Interviewer: The target is the ribonuclease P protein component from a Zetaproteobacteria bacterium, and the binder is a 79-residue minibinder.

Target sequence: MKHSFPVSRRLRRKEDFSALRSGHRIQGRLLVLVYRKNNVGFPRLGMAVSRKFGSAVARNRLKRLIREQFRLRQHELPACDILIFPRRHADIQSDFIHDLDVLFSRLSDRLRGV

Starting binder, the first parent sequence: MPSIEEEILEIFKALLDLAKQAEGEDAKFVIELFKRLARIFAESGAFGEPGAEEIEELQDDIDMLEFMLEFDEDEEDEQ

Here is the predicted structure of the unmutated complex.
């Protein structure tokens, strides 16, 4: 891929994260997705992978998986801010890719209206 | 009649709601209070019943809020 995850598609501001504290929630088996419609017209991604998840290597691997799935699907996603974080008992050896696929599909379905 | 376990679950839900409304040091205080109470109840066995999954969801949300309070710049492996 010639482009990394561009800055315009990232949640960077504290205020943007704070707005998601009460956003709409989609519960996955391993991950939670919280979202809120935005005014910028395209999806933006934030991640909350705390040190409780595991080592720096484990956290970075999960972040890369999430970013890659978002990058691959971003043209299908609605214009909302998205926060993804692991459930407390998820571990790095889990099949996050399937869980991510389900979460993004459910998000897309919810904002289509029907 | 709500059971003790149901009443405890409502207390945790209220603490989560307070953590979402609070800012700065107040939010840190509520988050720490939640975590200490959750530990005490886990050690006592109070959540060995049908409410355990719901408590886990609340704990997941508390961890997310804690992260947001300490959020900084992107980490070194972002690129």
């Amino acid at each position: 891929m010639k482009h990394s995850f561009p800055v315009s598609r990232r949640l960077r501001r504290k205020e943007d994260f704070s707005a998601l504290r009460s956003g709409h929630r989609i519960q996955g088996r391993l991950l939670v997705l919280v979202y809120r419609k935005n005014n910028v017209g395209f999806p933006r991604l934030g991640m909350a992978v705390s040190r409780k998840f595991g080592s720096a290597v484990a956290r970075n691997r999960l972040k890369r998986l999430i970013r890659e799935q978002f990058r691959l699907r971003q043209h299908e996603l609605p214009a909302c801010d998205i926060l993804i974080f692991p459930r407390r008992h998820a571990d790095i050896q889990s099949d996050f890719i399937h869980d991510l696929d389900v979460l993004f599909s459910r998000l897309s379905d919810r904002l289509r209206g029907v | 009649m709500p059971s003790i376990e149901e009443e405890i679950l409502e207390i945790f839900k209220a603490l989560l709601d307070l953590a979402k409304q609070a800012e700065g040091e107040d939010a840190k205080f509520v988050i720490e209070l939640f975590k200490r109470l959750a530990r005490i109840f886990a050690e006592s066995g109070a959540f060995g019943e049908p409410g355990a999954e719901e408590i886990e969801e609340l704990q997941d949300d508390i961890d997310m809020l804690e992260f947001m309070l300490e959020f900084d710049e992107d980490e070194e492996d972002e690129q």

All the structures and binding effects we discuss are computed predictions; none has been measured. Take the binder's D63, in its third helix. Would D63N tighten or loosen the grip on the target?

Designer: In the parent sequence, D63 forms salt bridges with two basic target residues, K52 and R88. Loosen it, by the prediction, and plainly so. With asparagine, the model no longer settles on a placement it trusts, so there are no new contacts to read. The likely reason is charge: asparagine is close to aspartate in size and still polar, but it is neutral, so it can't form those salt bridges. The parent sequence stays as it was.

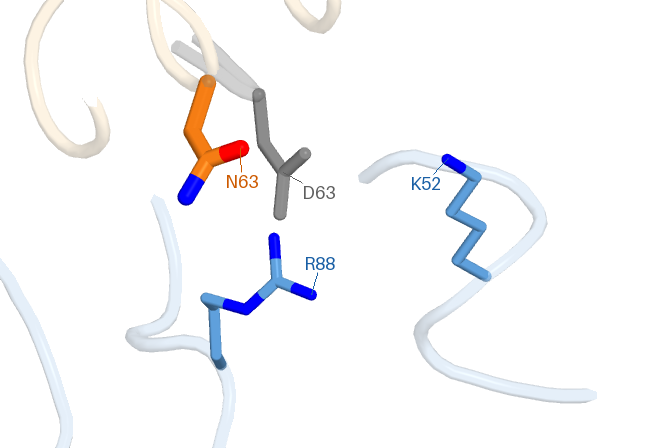
Close-up of D63N with the target's K52 and R88; the old side chain is gray, the new one orange and the target's residues blue. Here and below, any dashes link polar atoms that lie close in one sampled model; a bond that most other predictions lack is treated as absent in the text.

Interviewer: Next, the third-helix phenylalanine at 67. I would be grateful to learn whether the F67W variant is expected to keep, gain or lose binding to the target.

Designer: F67 sits against the target's A48, V49 and S50, a loop stretch with little charge. Likely to gain binding, and by a large margin. The modelled tryptophan still covers A48 and S50, and now reaches F17 and M47 as well. A bigger aromatic surface probably suits this patch. There are also new contacts elsewhere, including a salt bridge from the binder's E23 to the target's R21. F67W is carried forward into the parent sequence.

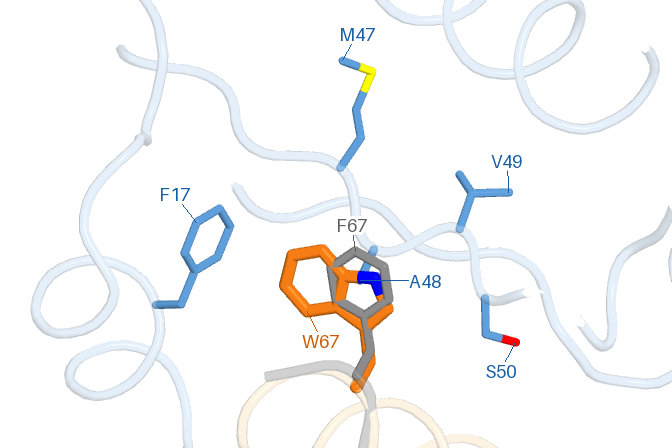
Close-up of F67W with the target's F17, M47, A48, V49 and S50.

Interviewer: Rate D60N, also in the third helix, as positive, negative, or null for affinity.

Designer: D60 lies against the target's R87 and forms a salt bridge with it, while its side chain also hydrogen-bonds to the backbone of R88. Negative, most likely, and the predicted loss is large. The mutant has no trustworthy pose, so its contacts can't be compared one by one. As at 63, asparagine takes away the negative charge, which here faces an arginine. The change is dropped.

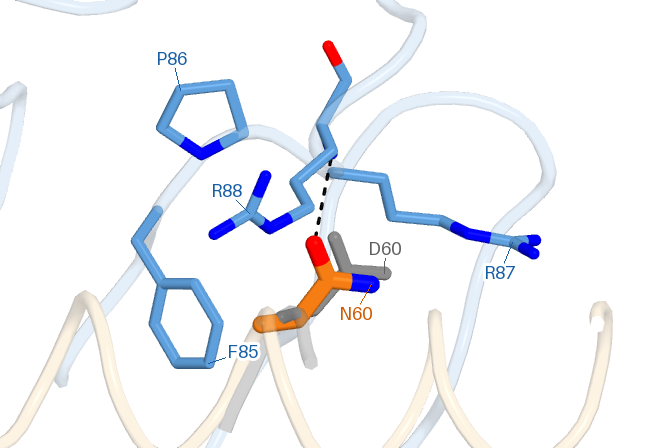
Close-up of D60N with the target's F85, P86, R87 and R88.

Interviewer: What is the expected affinity change for the E53S variant, at the start of that same stretch of helix?

Designer: E53 has no lasting contact with the target in this model. None to speak of. The serine has no lasting contact either, so a shorter, uncharged side chain seems to cost nothing here. The parent sequence is unchanged.

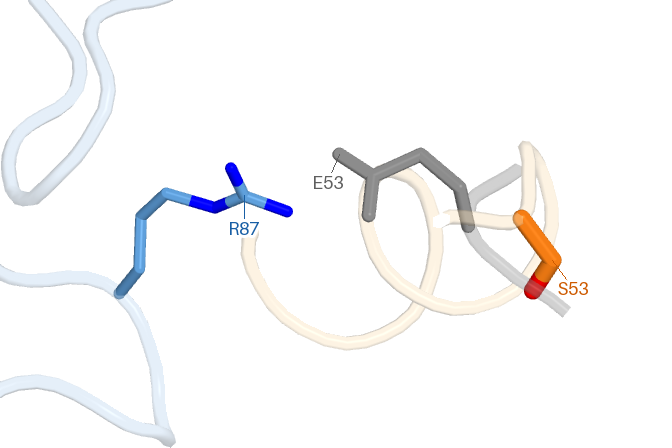
Close-up of E53S with the target's R87.

Interviewer: Now a swap between two greasy residues, again in helix 3: would M64V tighten or loosen the grip on the target?

Designer: M64 rests on the target's L83 and F85, two hydrophobic strand residues. Loosen it, the model says, and severely. No dependable pose comes back for the valine mutant. Valine is hydrophobic too, so greasiness alone isn't enough; its shorter side chain probably fills less of the space against L83 and F85. The methionine stays.

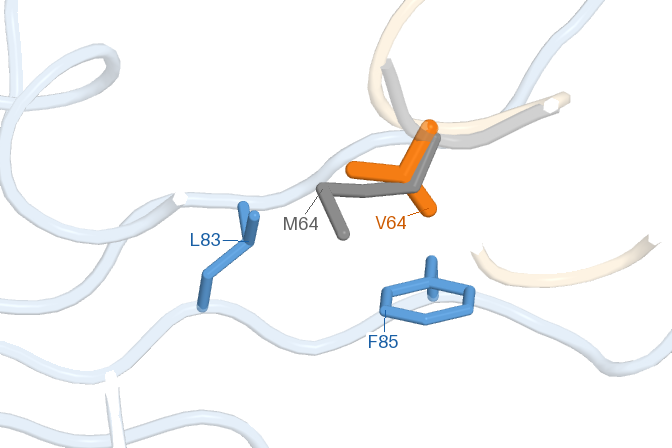
Close-up of M64V with the target's L83 and F85.

Interviewer: The next mutant has two changes, A22K in a loop and E57F in helix 3. I would be grateful to learn whether A22K+E57F is expected to keep, gain or lose binding to the target.

Designer: A22 uses its backbone to hydrogen-bond to the target's R21. E57 does the same to R25, and its side chain lies on Q27. Likely to keep it, with no clear shift either way. K22 retains the backbone bond, as a side-chain swap often allows. F57 stays on Q27 and adds R87, but the backbone bond to R25 is gone, so gain and loss may roughly cancel. Neither change is carried forward.

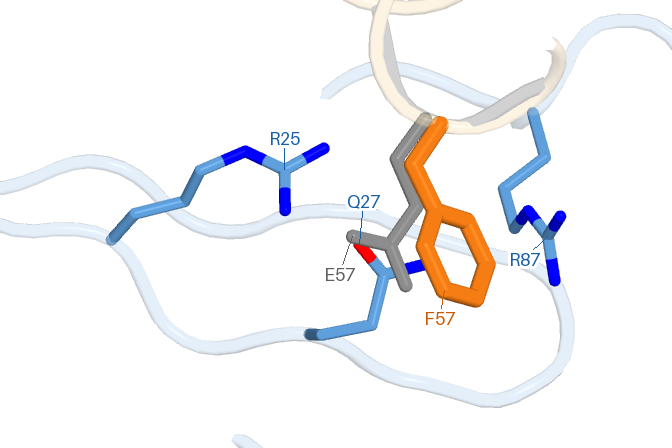
Close-up of E57F with the target's R25, Q27 and R87.

Interviewer: Rate E73D, in the fourth helix, as positive, negative, or null for affinity.

Designer: E73 touches the target's R13 and hydrogen-bonds through its side chain to the backbone of K14, but it also sits near E15, which has the same charge. Positive, most likely, a plain gain. Oddly, D73 makes no lasting contact of its own. Perhaps the shorter acid eases the repulsion from E15. Contacts shift nearby too: E76 now reaches R12, E78 bonds to R67 through its backbone, and Q79 meets F17, while M68 loses L20 and F71 loses R12. The contacts don't settle which of these matters. E73D joins F67W in the parent sequence.

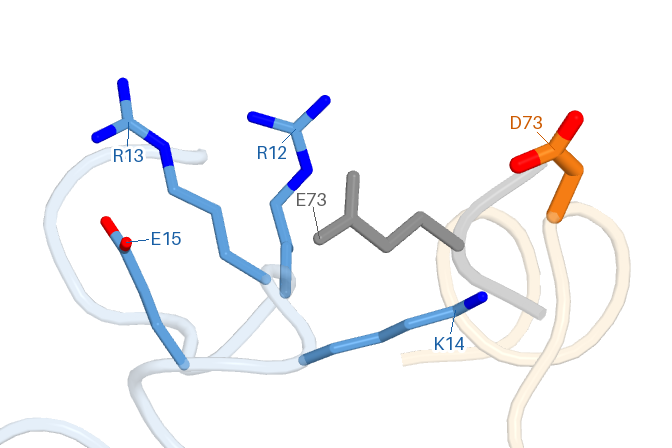
Close-up of E73D with the target's R12, R13, K14 and E15.

Interviewer: What is the expected affinity change for the F71R variant, in the loop after helix 3?

Designer: F71 lies against the target's R13, K14 and F17. A decrease, plain in the prediction. R71 still touches F17 but loses R13 and K14. That fits simple chemistry: a positive side chain has replaced an aromatic one beside two target residues that are themselves positive. The phenylalanine stays.

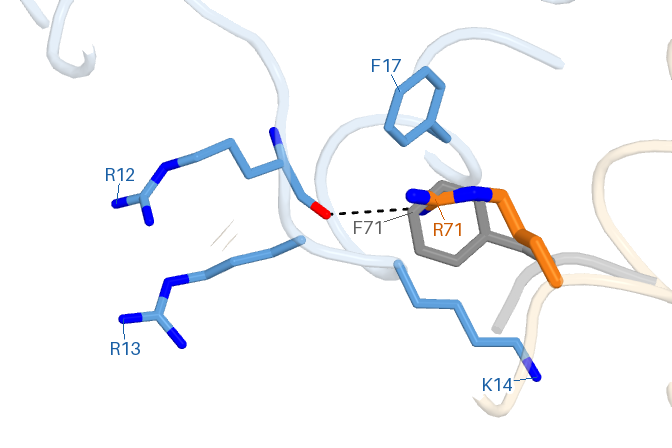
Close-up of F71R with the target's R12, R13, K14 and F17.

Interviewer: Would K35E, in helix 2, tighten or loosen the grip on the target?

Designer: K35 sits close to the target's K52, positive near positive. Neither, likely. The glutamate does what its charge suggests and forms a salt bridge with R88. Yet the model also loses A22's backbone bond to R21 and W67's contact with S50, which may offset the benefit. The parent sequence keeps its lysine.

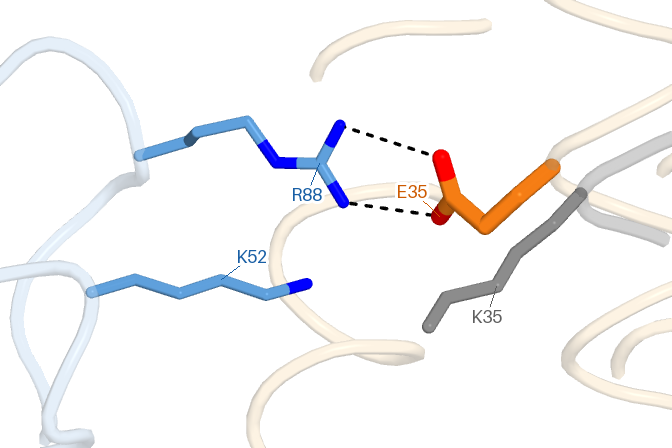
Close-up of K35E with the target's K52 and R88.

Interviewer: Another pair: W67F, which restores the original residue in helix 3, and E76W in helix 4. I would be grateful to learn whether W67F+E76W is expected to keep, gain or lose binding to the target.

Designer: W67 covers the target's F17, M47, A48 and S50, and E76 rests on R12. Likely to lose binding, and by a wide margin. F67 goes back to A48, V49 and S50, giving up F17 and M47. W76 keeps R12 and picks up F17, but E23's salt bridge with R21 and E78's with K63 both disappear. The smaller aromatic at 67 is a likely contributor, given the large gain predicted for F67W, but this pair can't separate its share from that of E76W. Both are dropped.

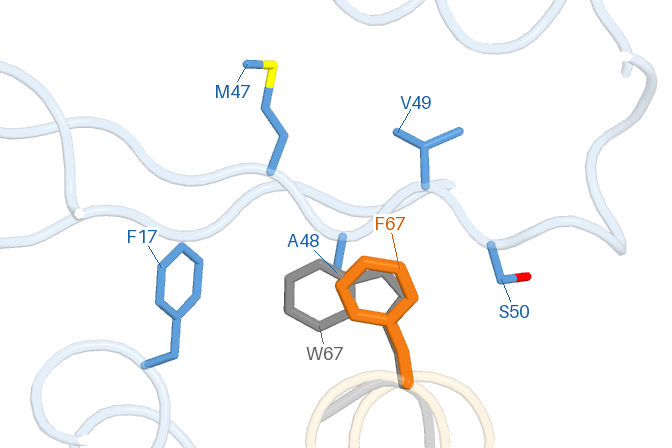
Close-up of W67F with the target's F17, M47, A48, V49 and S50.

Interviewer: Back to position 57, with a single change this time. Rate E57Q as positive, negative, or null for affinity.

Designer: E57 gives a backbone hydrogen bond to the target's R25 and lies on Q27. Null, most likely. Q57 keeps both and adds a side-chain hydrogen bond to R25. Against that, E78 loses its contacts with K63 and R67 at the far end of the binder. Glutamine is polar and nearly the same size as glutamate, so a mild effect is unsurprising. The parent sequence stands.

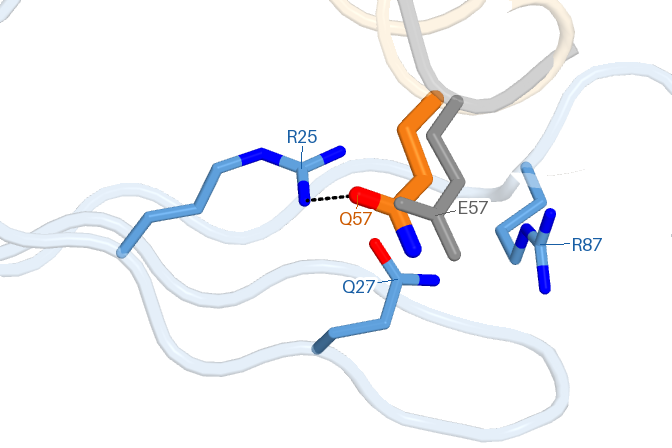
Close-up of E57Q with the target's R25, Q27 and R87.

Interviewer: What is the expected affinity change for the P2L variant, near the binder's N-terminus?

Designer: P2 is in a loop and has no lasting contact with the target. None to speak of. L2 finds no contact either, so the added greasy side chain has nothing on the target to work with. It isn't adopted.

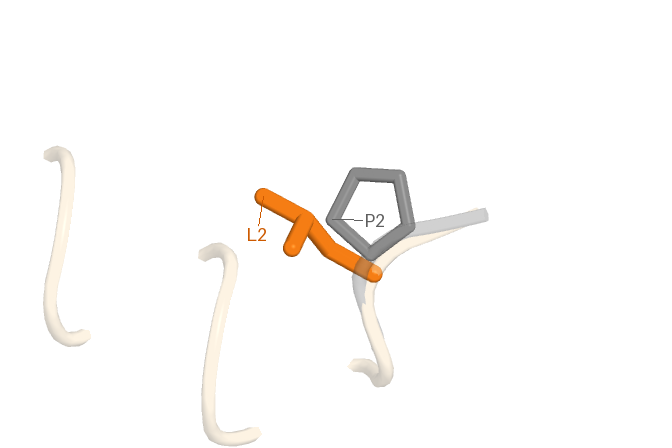
Close-up of P2L, with no target residue near enough to be drawn.

Interviewer: Would M68D, in helix 3, tighten or loosen the grip on the target?

Designer: M68 packs against the target's F17 and R21. Loosen it, with a large predicted loss. The model gives no reliable pose for the mutant. An acid might be expected to welcome R21, but aspartate is short and charged, a poor substitute for methionine against the aromatic F17. That is probably the larger effect. The methionine stays.

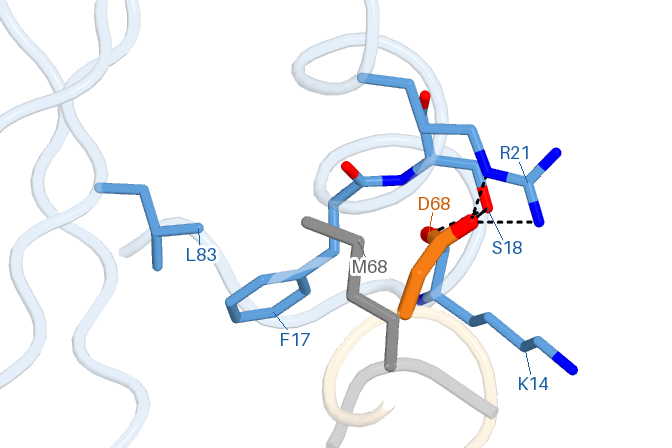
Close-up of M68D with the target's K14, F17, S18, R21 and L83.

Interviewer: Position 71 again, now with a neutral polar residue. I would be grateful to learn whether the F71Q variant is expected to keep, gain or lose binding to the target.

Designer: The phenylalanine there still touches the target's R13, K14 and F17. Likely to lose binding, and heavily. Q71 keeps none of those contacts, and E76 and E78 lose theirs as well. Glutamine brings no positive charge, so repulsion can't be the whole story at this position; the missing aromatic surface probably matters in both mutants. F71 remains.

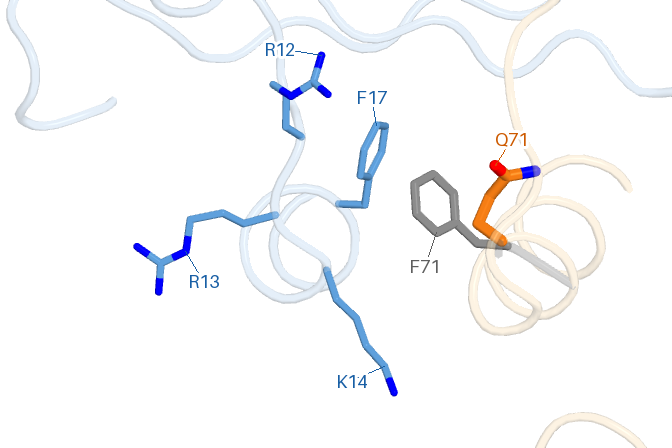
Close-up of F71Q with the target's R12, R13, K14 and F17.

Interviewer: Rate E78R, in helix 4, as positive, negative, or null for affinity.

Designer: E78 forms a salt bridge with the target's K63 and a backbone hydrogen bond to R67. Null, most likely. R78 keeps the backbone bond but now puts a positive charge near K63, while the neighbouring Q79 gains contact with R12. The salt bridge to K63 seems to carry little weight in the prediction. The change isn't carried forward.

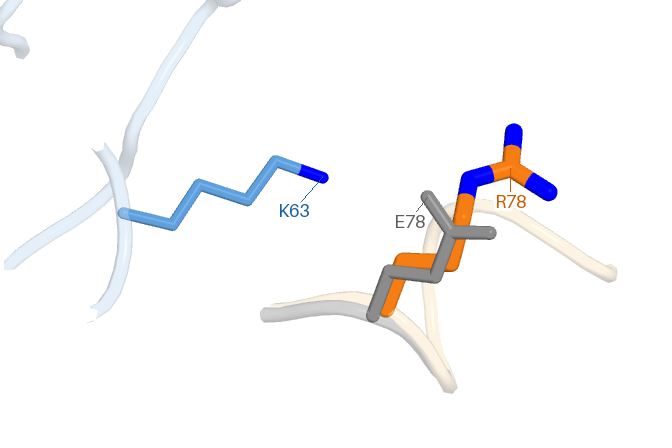
Close-up of E78R with the target's K63.

Interviewer: What is the expected affinity change for the Q79D variant, at the binder's last residue?

Designer: Q79 lies on the target's F17, its side chain hydrogen-bonds to the backbone of M47, and its own backbone bonds to R67. A decrease, a plain one. D79 holds none of these, and E76 and E78 lose contacts alongside it. Aspartate is shorter, so it may simply not reach as far. The glutamine stays.

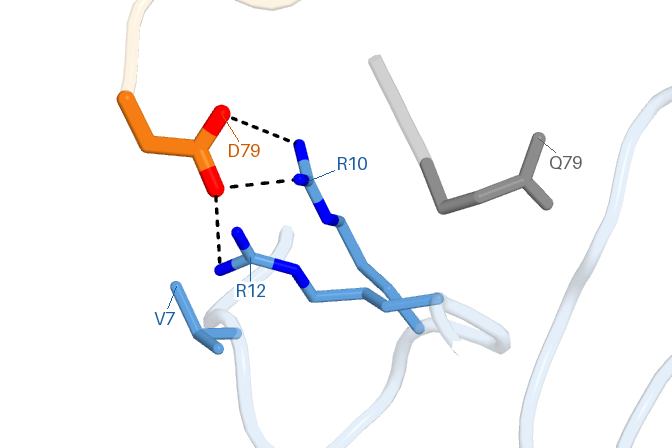
Close-up of Q79D, the old binder laid onto the new pose, with the target's V7, R10 and R12.

Interviewer: Two changes in helix 3: E56S and D61L. Would E56S+D61L tighten or loosen the grip on the target?

Designer: E56 makes only marginal contact with the target's R87 and H89. D61 lies along R25 and forms a salt bridge with it. Tighten it, by a plain margin in the prediction. S56 now hydrogen-bonds to R87, and L61 still packs along R25 without the salt bridge. Nearby, D60 gains a hydrogen bond to Q27 and M68 regains L20, though D63 loses its salt bridge with K52. Leucine may be making use of the greasy part of the arginine side chain, but the two changes were never modelled apart, so neither can claim the gain. Both enter the parent sequence.

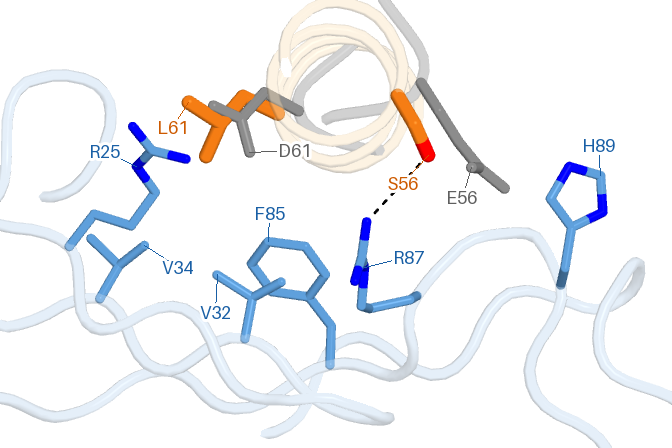
Close-up of D61L and E56S with the target's R25, V32, V34, F85, R87 and H89.

Interviewer: On that updated parent sequence, consider E53K together with D60N. I would be grateful to learn whether E53K+D60N is expected to keep, gain or lose binding to the target.

Designer: E53 now has a salt bridge with the target's R87. D60 has one too, along with hydrogen bonds to Q27 and the backbone of R88, and packing on V32. Likely to lose binding, by a large margin. K53 has no lasting contact. N60 still touches R87 and bonds to the backbone of R88, but the salt bridge and the Q27 bond are gone, and the whole binder shifts. Removing two negative charges near R87 is the probable cause. D60N alone was already predicted to be very costly; what E53K adds is unknown. Neither is kept.

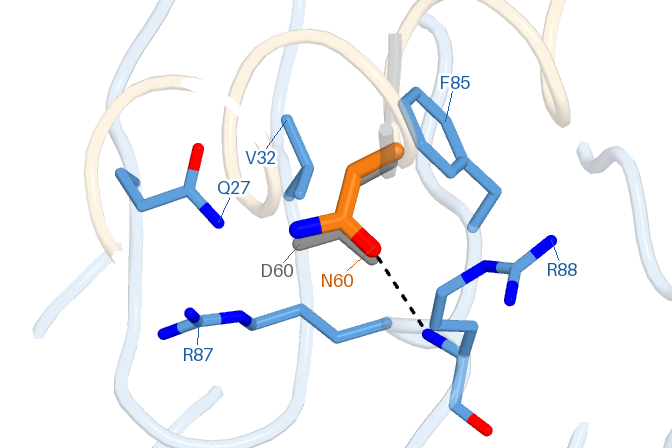
Close-up of D60N with the target's Q27, V32, F85, R87 and R88.

Interviewer: And E66D in helix 3 combined with F71R in the loop: rate E66D+F71R as positive, negative, or null for affinity.

Designer: E66 forms a salt bridge with the target's K52, and F71 covers R13, K14 and F17. Negative, most likely, a plain loss. D66 has only a faint contact with K52, perhaps because it is shorter. R71 keeps F17 and hydrogen-bonds to the backbone of R12, but E76 and E78 lose their contacts. F71R was predicted to hurt by itself, so the share due to E66D stays open. The parent sequence is unchanged.

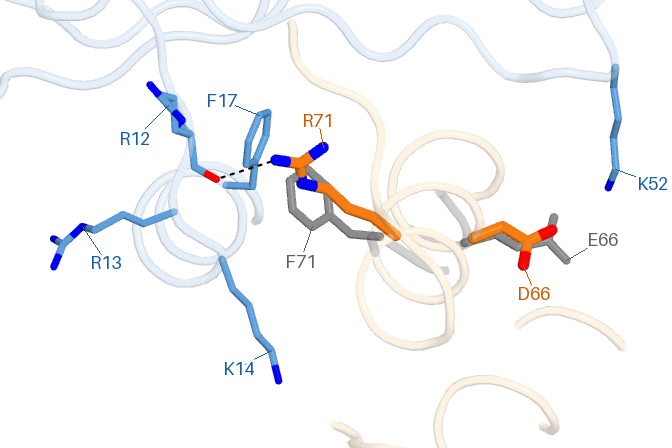
Close-up of F71R and E66D with the target's R12, R13, K14, F17 and K52.

Interviewer: Which design comes out on top?

Designer: The parent sequence as it now stands, which is the starting binder with F67W, E73D, E56S and D61L. It is predicted to bind far better than the start, and its modelled interface is a confident one.

Best design: MPSIEEEILEIFKALLDLAKQAEGEDAKFVIELFKRLARIFAESGAFGEPGAEEISELQDLIDMLEWMLEFDDDEEDEQ

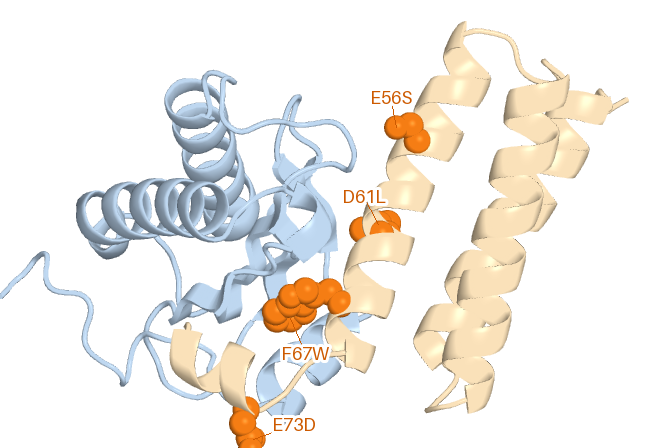
The whole complex, target pale blue and binder pale orange, with the side chains that differ from the starting design as orange spheres.

Interviewer: So what does this target want from a binder?

Designer: The predictions favor one well-packed helix, the third, with acids and greasy residues each in their place. At 60 and 63 they favor aspartate, facing the target's R87, R88 and K52; neutral asparagine is predicted to hurt at both. At 64 and 68 they favor methionine: valine is too small a replacement against L83 and F85, and aspartate fails beside F17. At 67 they favor tryptophan, over F17 and the loop from M47 to S50. At 71 they favor phenylalanine, since neither arginine nor glutamine replaces it against R13, K14 and F17. At 79, glutamine does better than aspartate.

Elsewhere there is more freedom. Changes at 2, 35, 57 and 78 made little predicted difference, and so did E53S, though that was tried before E53 had its salt bridge with R87. Aspartate at 73 is favored, for reasons the contacts leave unclear. Serine at 56 and leucine at 61 are favored only as a pair.

What to avoid is stripping negative charge from 60 or 63, or trimming the greasy contacts at 64, 67, 68 and 71. Nor is every new salt bridge a gain: K35E forms one with R88 and is still predicted to bind about as well as before.